The starting design is a 67-residue helical minibinder, and its target is a DUF1318 domain-containing protein from Verrucomicrobiota.

Target: MMMILNPQLLNDLYMKSYNYLKPAFLSILFLGMGVHAFADYASRMKERLPALVESKDQGLVGEGTDGFVYLREGSSEKVKDMVSSENEDRKLLFKAMASKTGGSVDDVATKFSKALVTKSKKGHWFRKSSGEWMQRK

Starting design: MDELFKAMISLVKDPNYSEEEVEKLVEKMDPESARLFKKALREAKETGDKELGEIAVYIIYRIFLSQ

The predicted pose of the binder on its target:
């Protein structure tokens, strides 16, 4: 059993990382800078999720092992715009997670990707770093 | 599930959430998701870090509840 593929262990790793980085002073800095981006990207990603799943169901997009979504053949301009918006929000998510856990953006993105692949529906597509497409069995 | 996600976010943003509200909401979850959500609520409250709470809710929802 691989630790990364175990959903319970994956959850614990994420939650342990969040517990490790808790300085109240970061909250003060965000307020002082007038930060408007407190997890707005999470709300956007949640609202976008049904459309993203529909595109995955149609084979128009798939998850990459680098944590980002990729276009497949047959994608419309609307799907292309959706993917661009999703990946921008994922960059924000990965940066925030890395900052809060003391890890690298690439490591966070890779772990996110593995969790999504593990939980993906049969028939969804994922893209290897080589550019090769694999379909979830 | 939209209603569940909205309720989870609402509790994370509310520093005065009640345990009764939490228990009613987690009745809709498997035990592990409920445990992780309760942990995320406590950490967001203790740190004052609402971004941490919203990230955790999105991850729990996306990975464990929506699929």
């Amino acid at each position: 059993m691989m630790m990364i593929l175990n959903p319970q262990l994956l959850n614990d790793l994420y939650m342990k990382s969040y517990n490790y980085l808790k300085p109240a002073f970061l909250s003060i800095l965000f307020l002082g800078m007038g930060v408007h981006a407190f997890a707005d990207y999470a709300s956007r990603m949640k609202e976008r999720l049904p459309a993203l799943v529909e595109s995955k169901d149609q084979g128009l997009v798939g998850e990459g092992t680098d944590g980002f979504v990729y276009l497949r053949e047959g994608s419309s301009e609307k799907v292309k715009d959706m993917v661009s918006s999703e990946n921008e929000d994922r960059k924000l998510l990965f940066k925030a997670m890395a900052s809060k856990t003391g890890g690298s953006v690439d490591d966070v993105a890779t772990k996110f990707s593995k969790a999504l692949v593990t939980k993906s529906k049969k028939g969804h597509w994922f893209r290897k770093s080589s550019g090769e497409w694999m379909q979830r069995k | 599930m939209d209603e569940l996600f909205k309720a989870m976010i609402s509790l994370v943003k509310d520093p005065n959430y009640s345990e009764e509200e939490v228990e009613k909401l987690v009745e809709k979850m498997d035990p592990e998701s409920a445990r992780l959500f309760k942990k995320a609520l406590r950490e967001a409250k203790e740190t004052g870090d609402k971004e941490l709470g919203e990230i955790a809710v999105y991850i729990i929802y996306r990975i464990f509840l929506s699929q």

The binder rests mainly on its fourth helix, where I55, Y58, I59 and I63 meet a largely hydrophobic target surface that includes M45, L93, M97, F112 and L116. Salt bridges link the binder's D49 and E51 to target K100, its D2 to target K46, and its R62 to target E63. Every structure and binding outcome here is computed, and none has been confirmed by measurement.

## Trial 1: A56K/S66A

The A56K/S66A variant is predicted to bind more strongly than the starting design. On helix 4, the binder's new K56 grazes target M97, where alanine had no lasting contact. Its A66 brushes target L49, as serine did, and now V53 too. The binder also shifts, bringing E54 against target F38 and I63 against target F112. Neither change can be credited alone, and both carry forward into the parent, the best design so far.

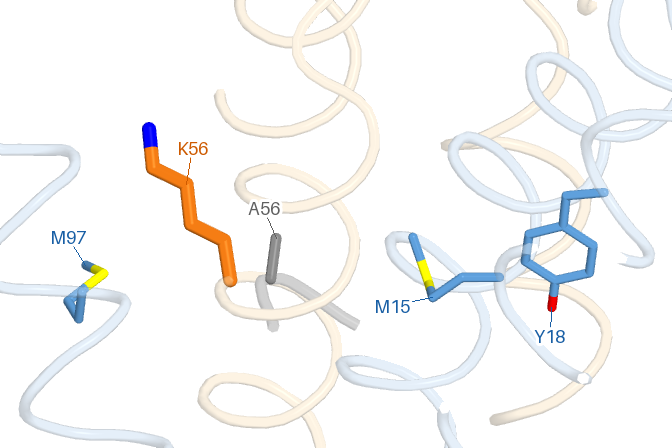
A56K is shown with target M15, Y18 and M97, with the old side chain gray, the new one orange and target residues blue. Here and below, any dashes link polar atoms that lie close in one sampled model; the discussion ignores those that don't recur across predictions.

## Trial 2: I63R

With I63R, predicted engagement of the target wanes sharply. The parent's I63 lies against target F112, A115 and K119, while the variant has no reliable placement. A long, positive side chain probably suits neither the hydrophobic patch nor the lysine beside it.

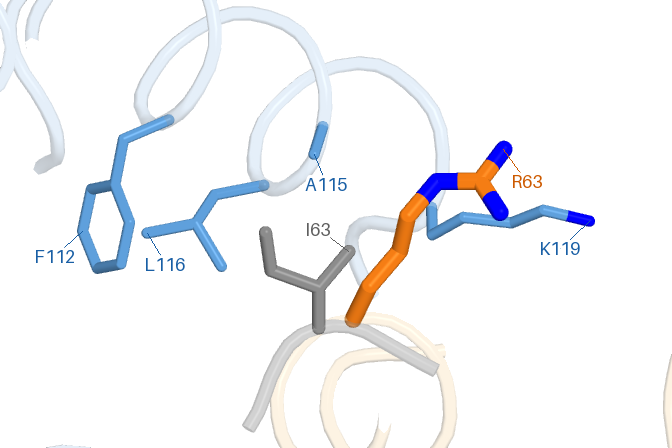
I63R is shown with target F112, A115, L116 and K119.

## Trial 3: F64P

The F64P variant's computed engagement fades badly. The binder's F64 had rested against target K119, and no dependable bound arrangement emerges with proline. Proline removes the ring and lacks the backbone NH that a helix needs, so it may also distort the end of helix 4.

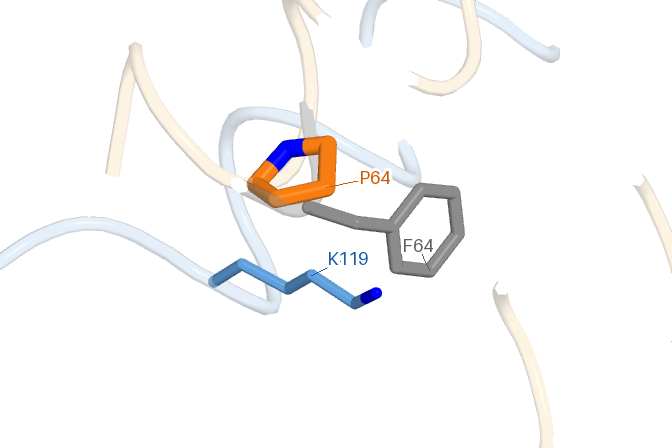
F64P is shown with target K119.

## Trial 4: E51A

In the model, E51A seems to bind less strongly than the parent. The binder's E51, early in helix 4, lies along target K100 and forms a salt bridge with it. Alanine only just reaches that lysine and has no charge to offer, which plausibly explains the loss.

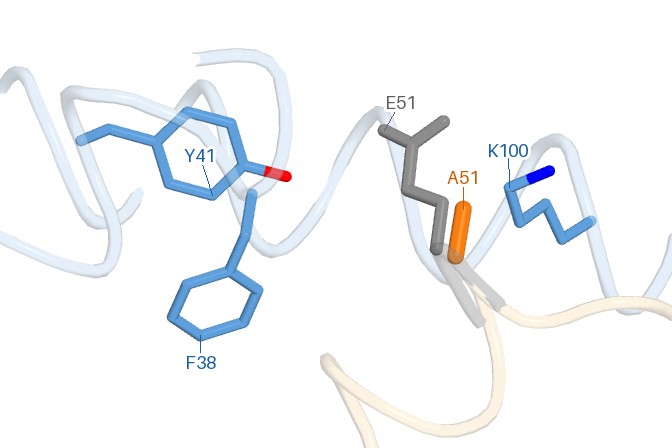
E51A is shown with target F38, Y41 and K100.

## Trial 5: F64M

Owing to F64M, the modelled complex weakens greatly. Methionine fails to keep the ring's contact with target K119, and the binder's I63 leaves target F112, although its L65 picks up target L49. Methionine is comfortable in helices, which suggests that the ring itself matters.

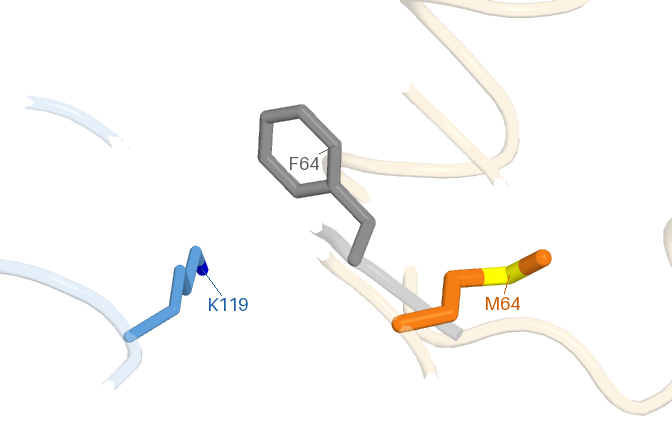
F64M is shown with target K119.

## Trial 6: R62F/I63L

R62F/I63L is predicted to bind far less strongly than the parent, and it cannot be placed on the target with any certainty. Phenylalanine cannot replace the salt bridge from binder R62 to target E63, and leucine may fit target F112 and A115 less well than isoleucine does. Either change, or both, could be responsible.

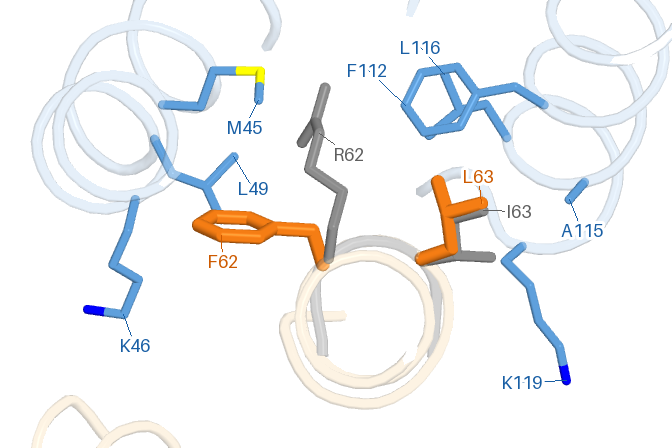
R62F/I63L is laid onto the parent's pose, with target M45, K46, L49, F112, A115, L116 and K119.

## Trial 7: E51W/E54W

With E51W/E54W, computed engagement drops steeply. In the parent, E51 pairs with target K100 and E54 leans on target F38. The variant's position is unresolved, so the lost salt bridge and crowding by two bulky rings are only possible explanations.

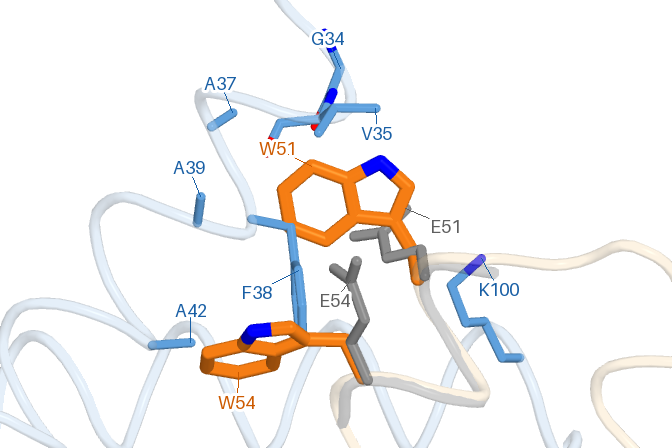
E51W/E54W is laid onto the parent's pose, with target residues including F38, A39, A42 and K100.

## Trial 8: F5L/E51D

The F5L/E51D variant's engagement is expected to fade severely. The parent's F5, on helix 1, touches target K46, while its E51 holds target K100. Both changes look conservative, yet no trustworthy complex results. The shorter side chains may fall short of these lysines, but their effects cannot be separated.

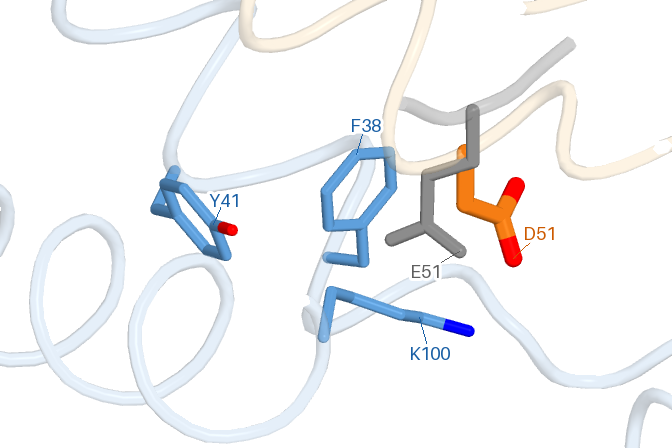
E51D is shown with target F38, Y41 and K100.

## Trial 9: I55L

I55L appears, by prediction, to bind more strongly than the parent. In the middle of the interface, leucine keeps target L93 and M97 but trades A96 and K100 for Y41. One helical turn along, the binder's I59 gains target L93 and M97. Moving the side chain's branch away from the backbone may let the helix settle better on this hydrophobic surface. I55L carries forward.

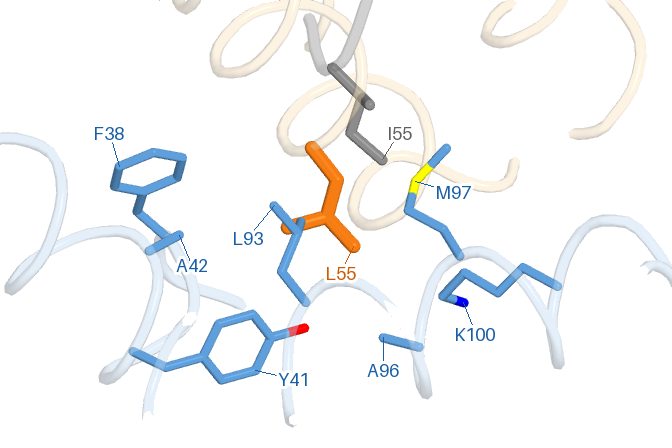
I55L is shown with target F38, Y41, A42, L93, A96, M97 and K100.

## Trial 10: F64L

F64L makes the predicted complex much weaker. Leucine loses target K119 and the binder moves, pulling its I63 off target F112 and L116. New contacts, including a salt bridge from binder D30 to target K119, evidently do not compensate. Hydrophobicity alone seems insufficient at position 64.

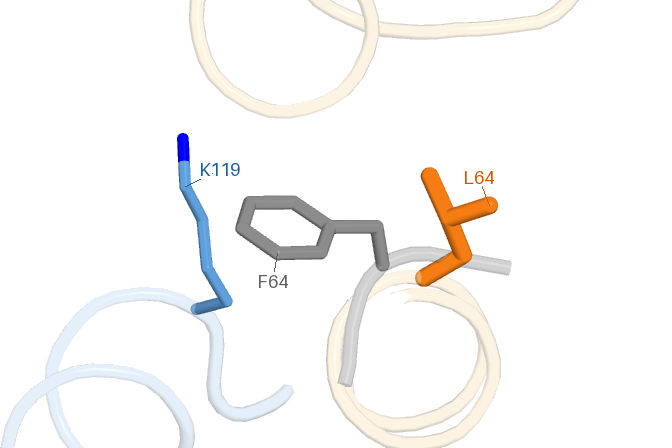
F64L is shown with target K119.

## Trial 11: E54L/R62Y

For E54L/R62Y, computed binding is stronger than the parent's. The binder's R62 had salt bridges to target E63 and E86, but also sat near the positive target residues K56 and R90. Tyrosine keeps target L49 and F112, adds M45 and hydrogen-bonds to E86, so it may suit this partly polar site while avoiding repulsion.

The binder's L54 meets target F38, as glutamate did, but offers the ring a greasier partner, and its neighbor L55 gains target F38 and A96. Both changes carry forward, with their separate contributions unknown.

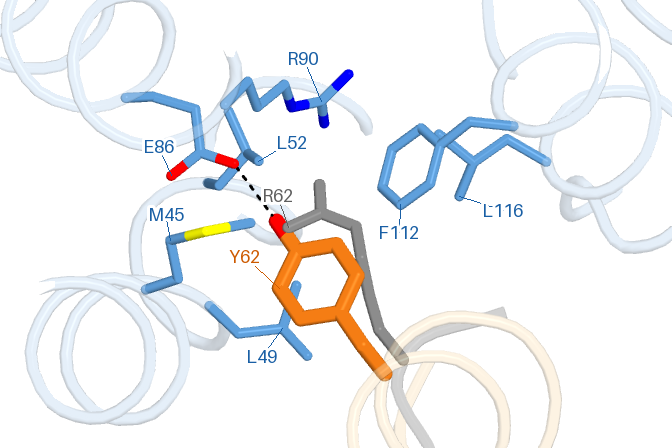
R62Y is shown with target M45, L49, L52, E86, R90, F112 and L116.

## Trial 12: I63L/F64Q

With I63L/F64Q, modelled engagement wanes dramatically. The binder's L63 keeps target A115 and L116 but exchanges F112 for K119, while its Q64 finds no stable partner. Binder I59 reaches target F112, apparently without making up the difference. The result echoes the other replacements of F64, though I63L may contribute.

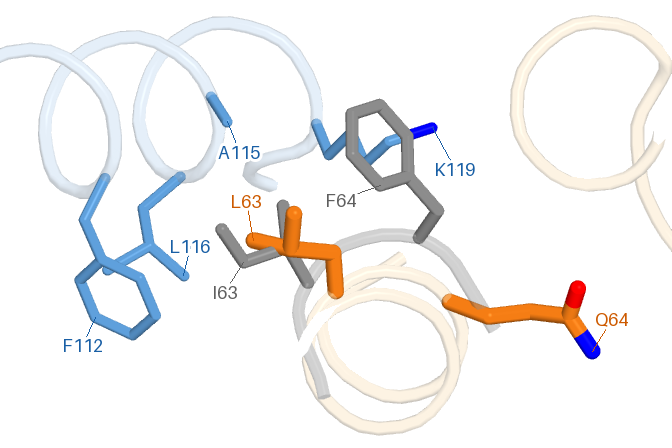
I63L/F64Q is shown with target F112, A115, L116 and K119.

## Trial 13: L52A

The L52A variant's engagement is predicted to fall a long way. The binder's L52, early in helix 4, covers target M97 and K100. Alanine retains only K100, and the binder's L54 also loses target F38. Leucine's bulk probably helps seat this end of the helix.

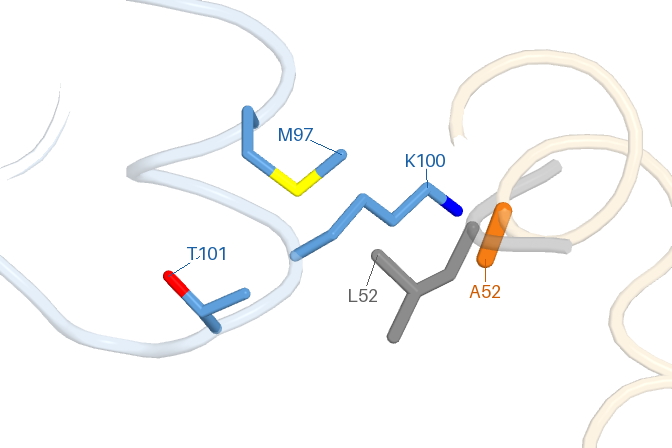
L52A is shown with target M97, K100 and T101.

## Trial 14: Y58F

In the model, Y58F seems to bind more strongly than the parent. The binder's Y58 had hydrogen bonds to the target backbone at A42 and K46. Phenylalanine gives up these bonds and the packing against K46, keeps target F38, A42 and M45, and gains L93. Binder I59 also reaches target F112. A plain ring may sit better among these nonpolar neighbors, and Y58F carries forward.

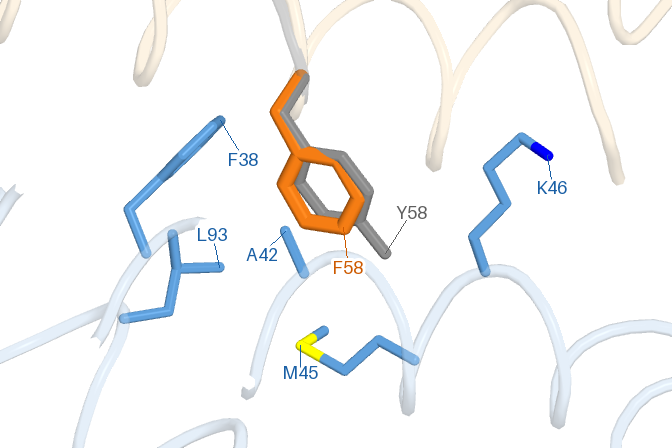
Y58F is shown with target F38, A42, M45, K46 and L93.

## Trial 15: E32K

After E32K, the predicted complex stays about as strong as before. The binder's E32, on helix 3, only skims target K119, and lysine makes no persistent contact, so this position looks peripheral. Binder I59 loses target F112 at little apparent cost. The parent is kept.

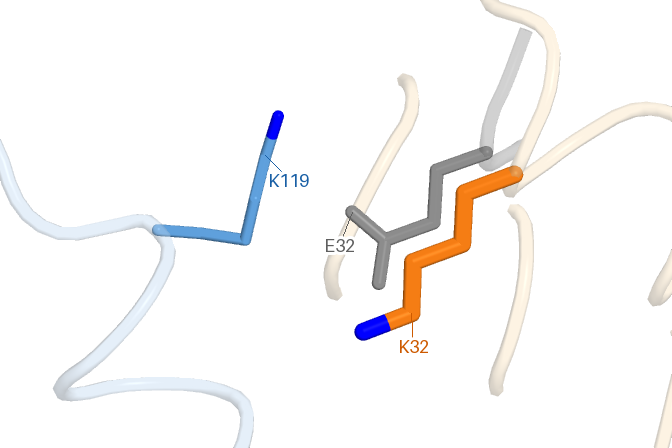
E32K is shown with target K119.

## Trial 16: L55R/A66V

L55R/A66V is predicted to bind far less strongly than the parent. Arginine keeps target F38 but loses A96 and M97, and puts its positive charge beside target K100. Valine reaches further than alanine did, meeting target L49, L52 and L116. The binder shifts, however, and its D2 and D49 lose their salt bridges to target K46 and K100. Charge in the hydrophobic center is a plausible cause, although neither change is tested alone.

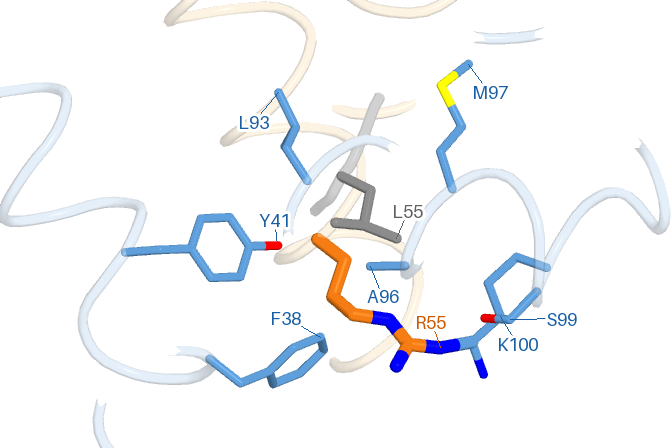
L55R is shown with target F38, Y41, L93, A96, M97, S99 and K100.

## What this target wants

The best design is the one from trial 14. It carries E54L/I55L/A56K/Y58F/R62Y/S66A and is predicted to bind far better than the start.

Final design: MDELFKAMISLVKDPNYSEEEVEKLVEKMDPESARLFKKALREAKETGDKELGLLKVFIIYYIFLAQ

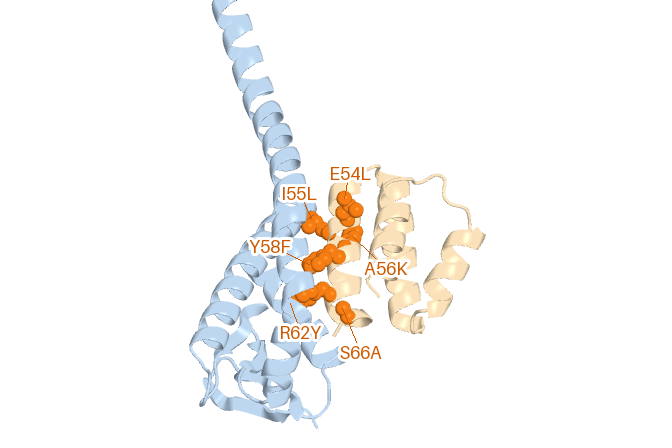
The final complex is shown with the target pale blue, the binder pale orange and the side chains that differ from the start as orange spheres.

The predictions favor a helix with a continuous hydrophobic face. Leucines at binder positions 52, 54 and 55 cover the target's F38, A96 and M97, while phenylalanine at 58 and isoleucine at 59 extend the face over target M45 and L93. Tyrosine at 62, introduced alongside L54, combines ring packing with a hydrogen bond to target E86. Further along, they favor keeping isoleucine at 63 against target F112, and phenylalanine at 64 against target K119.

At the rim, glutamate is preferred at binder position 51, and the binder's D2 and D49 pair with target K46 and K100. The predictions argue against trimming position 51 or 52 to alanine, replacing the ring at 64, and putting arginine at 63 or, less certainly, at 55.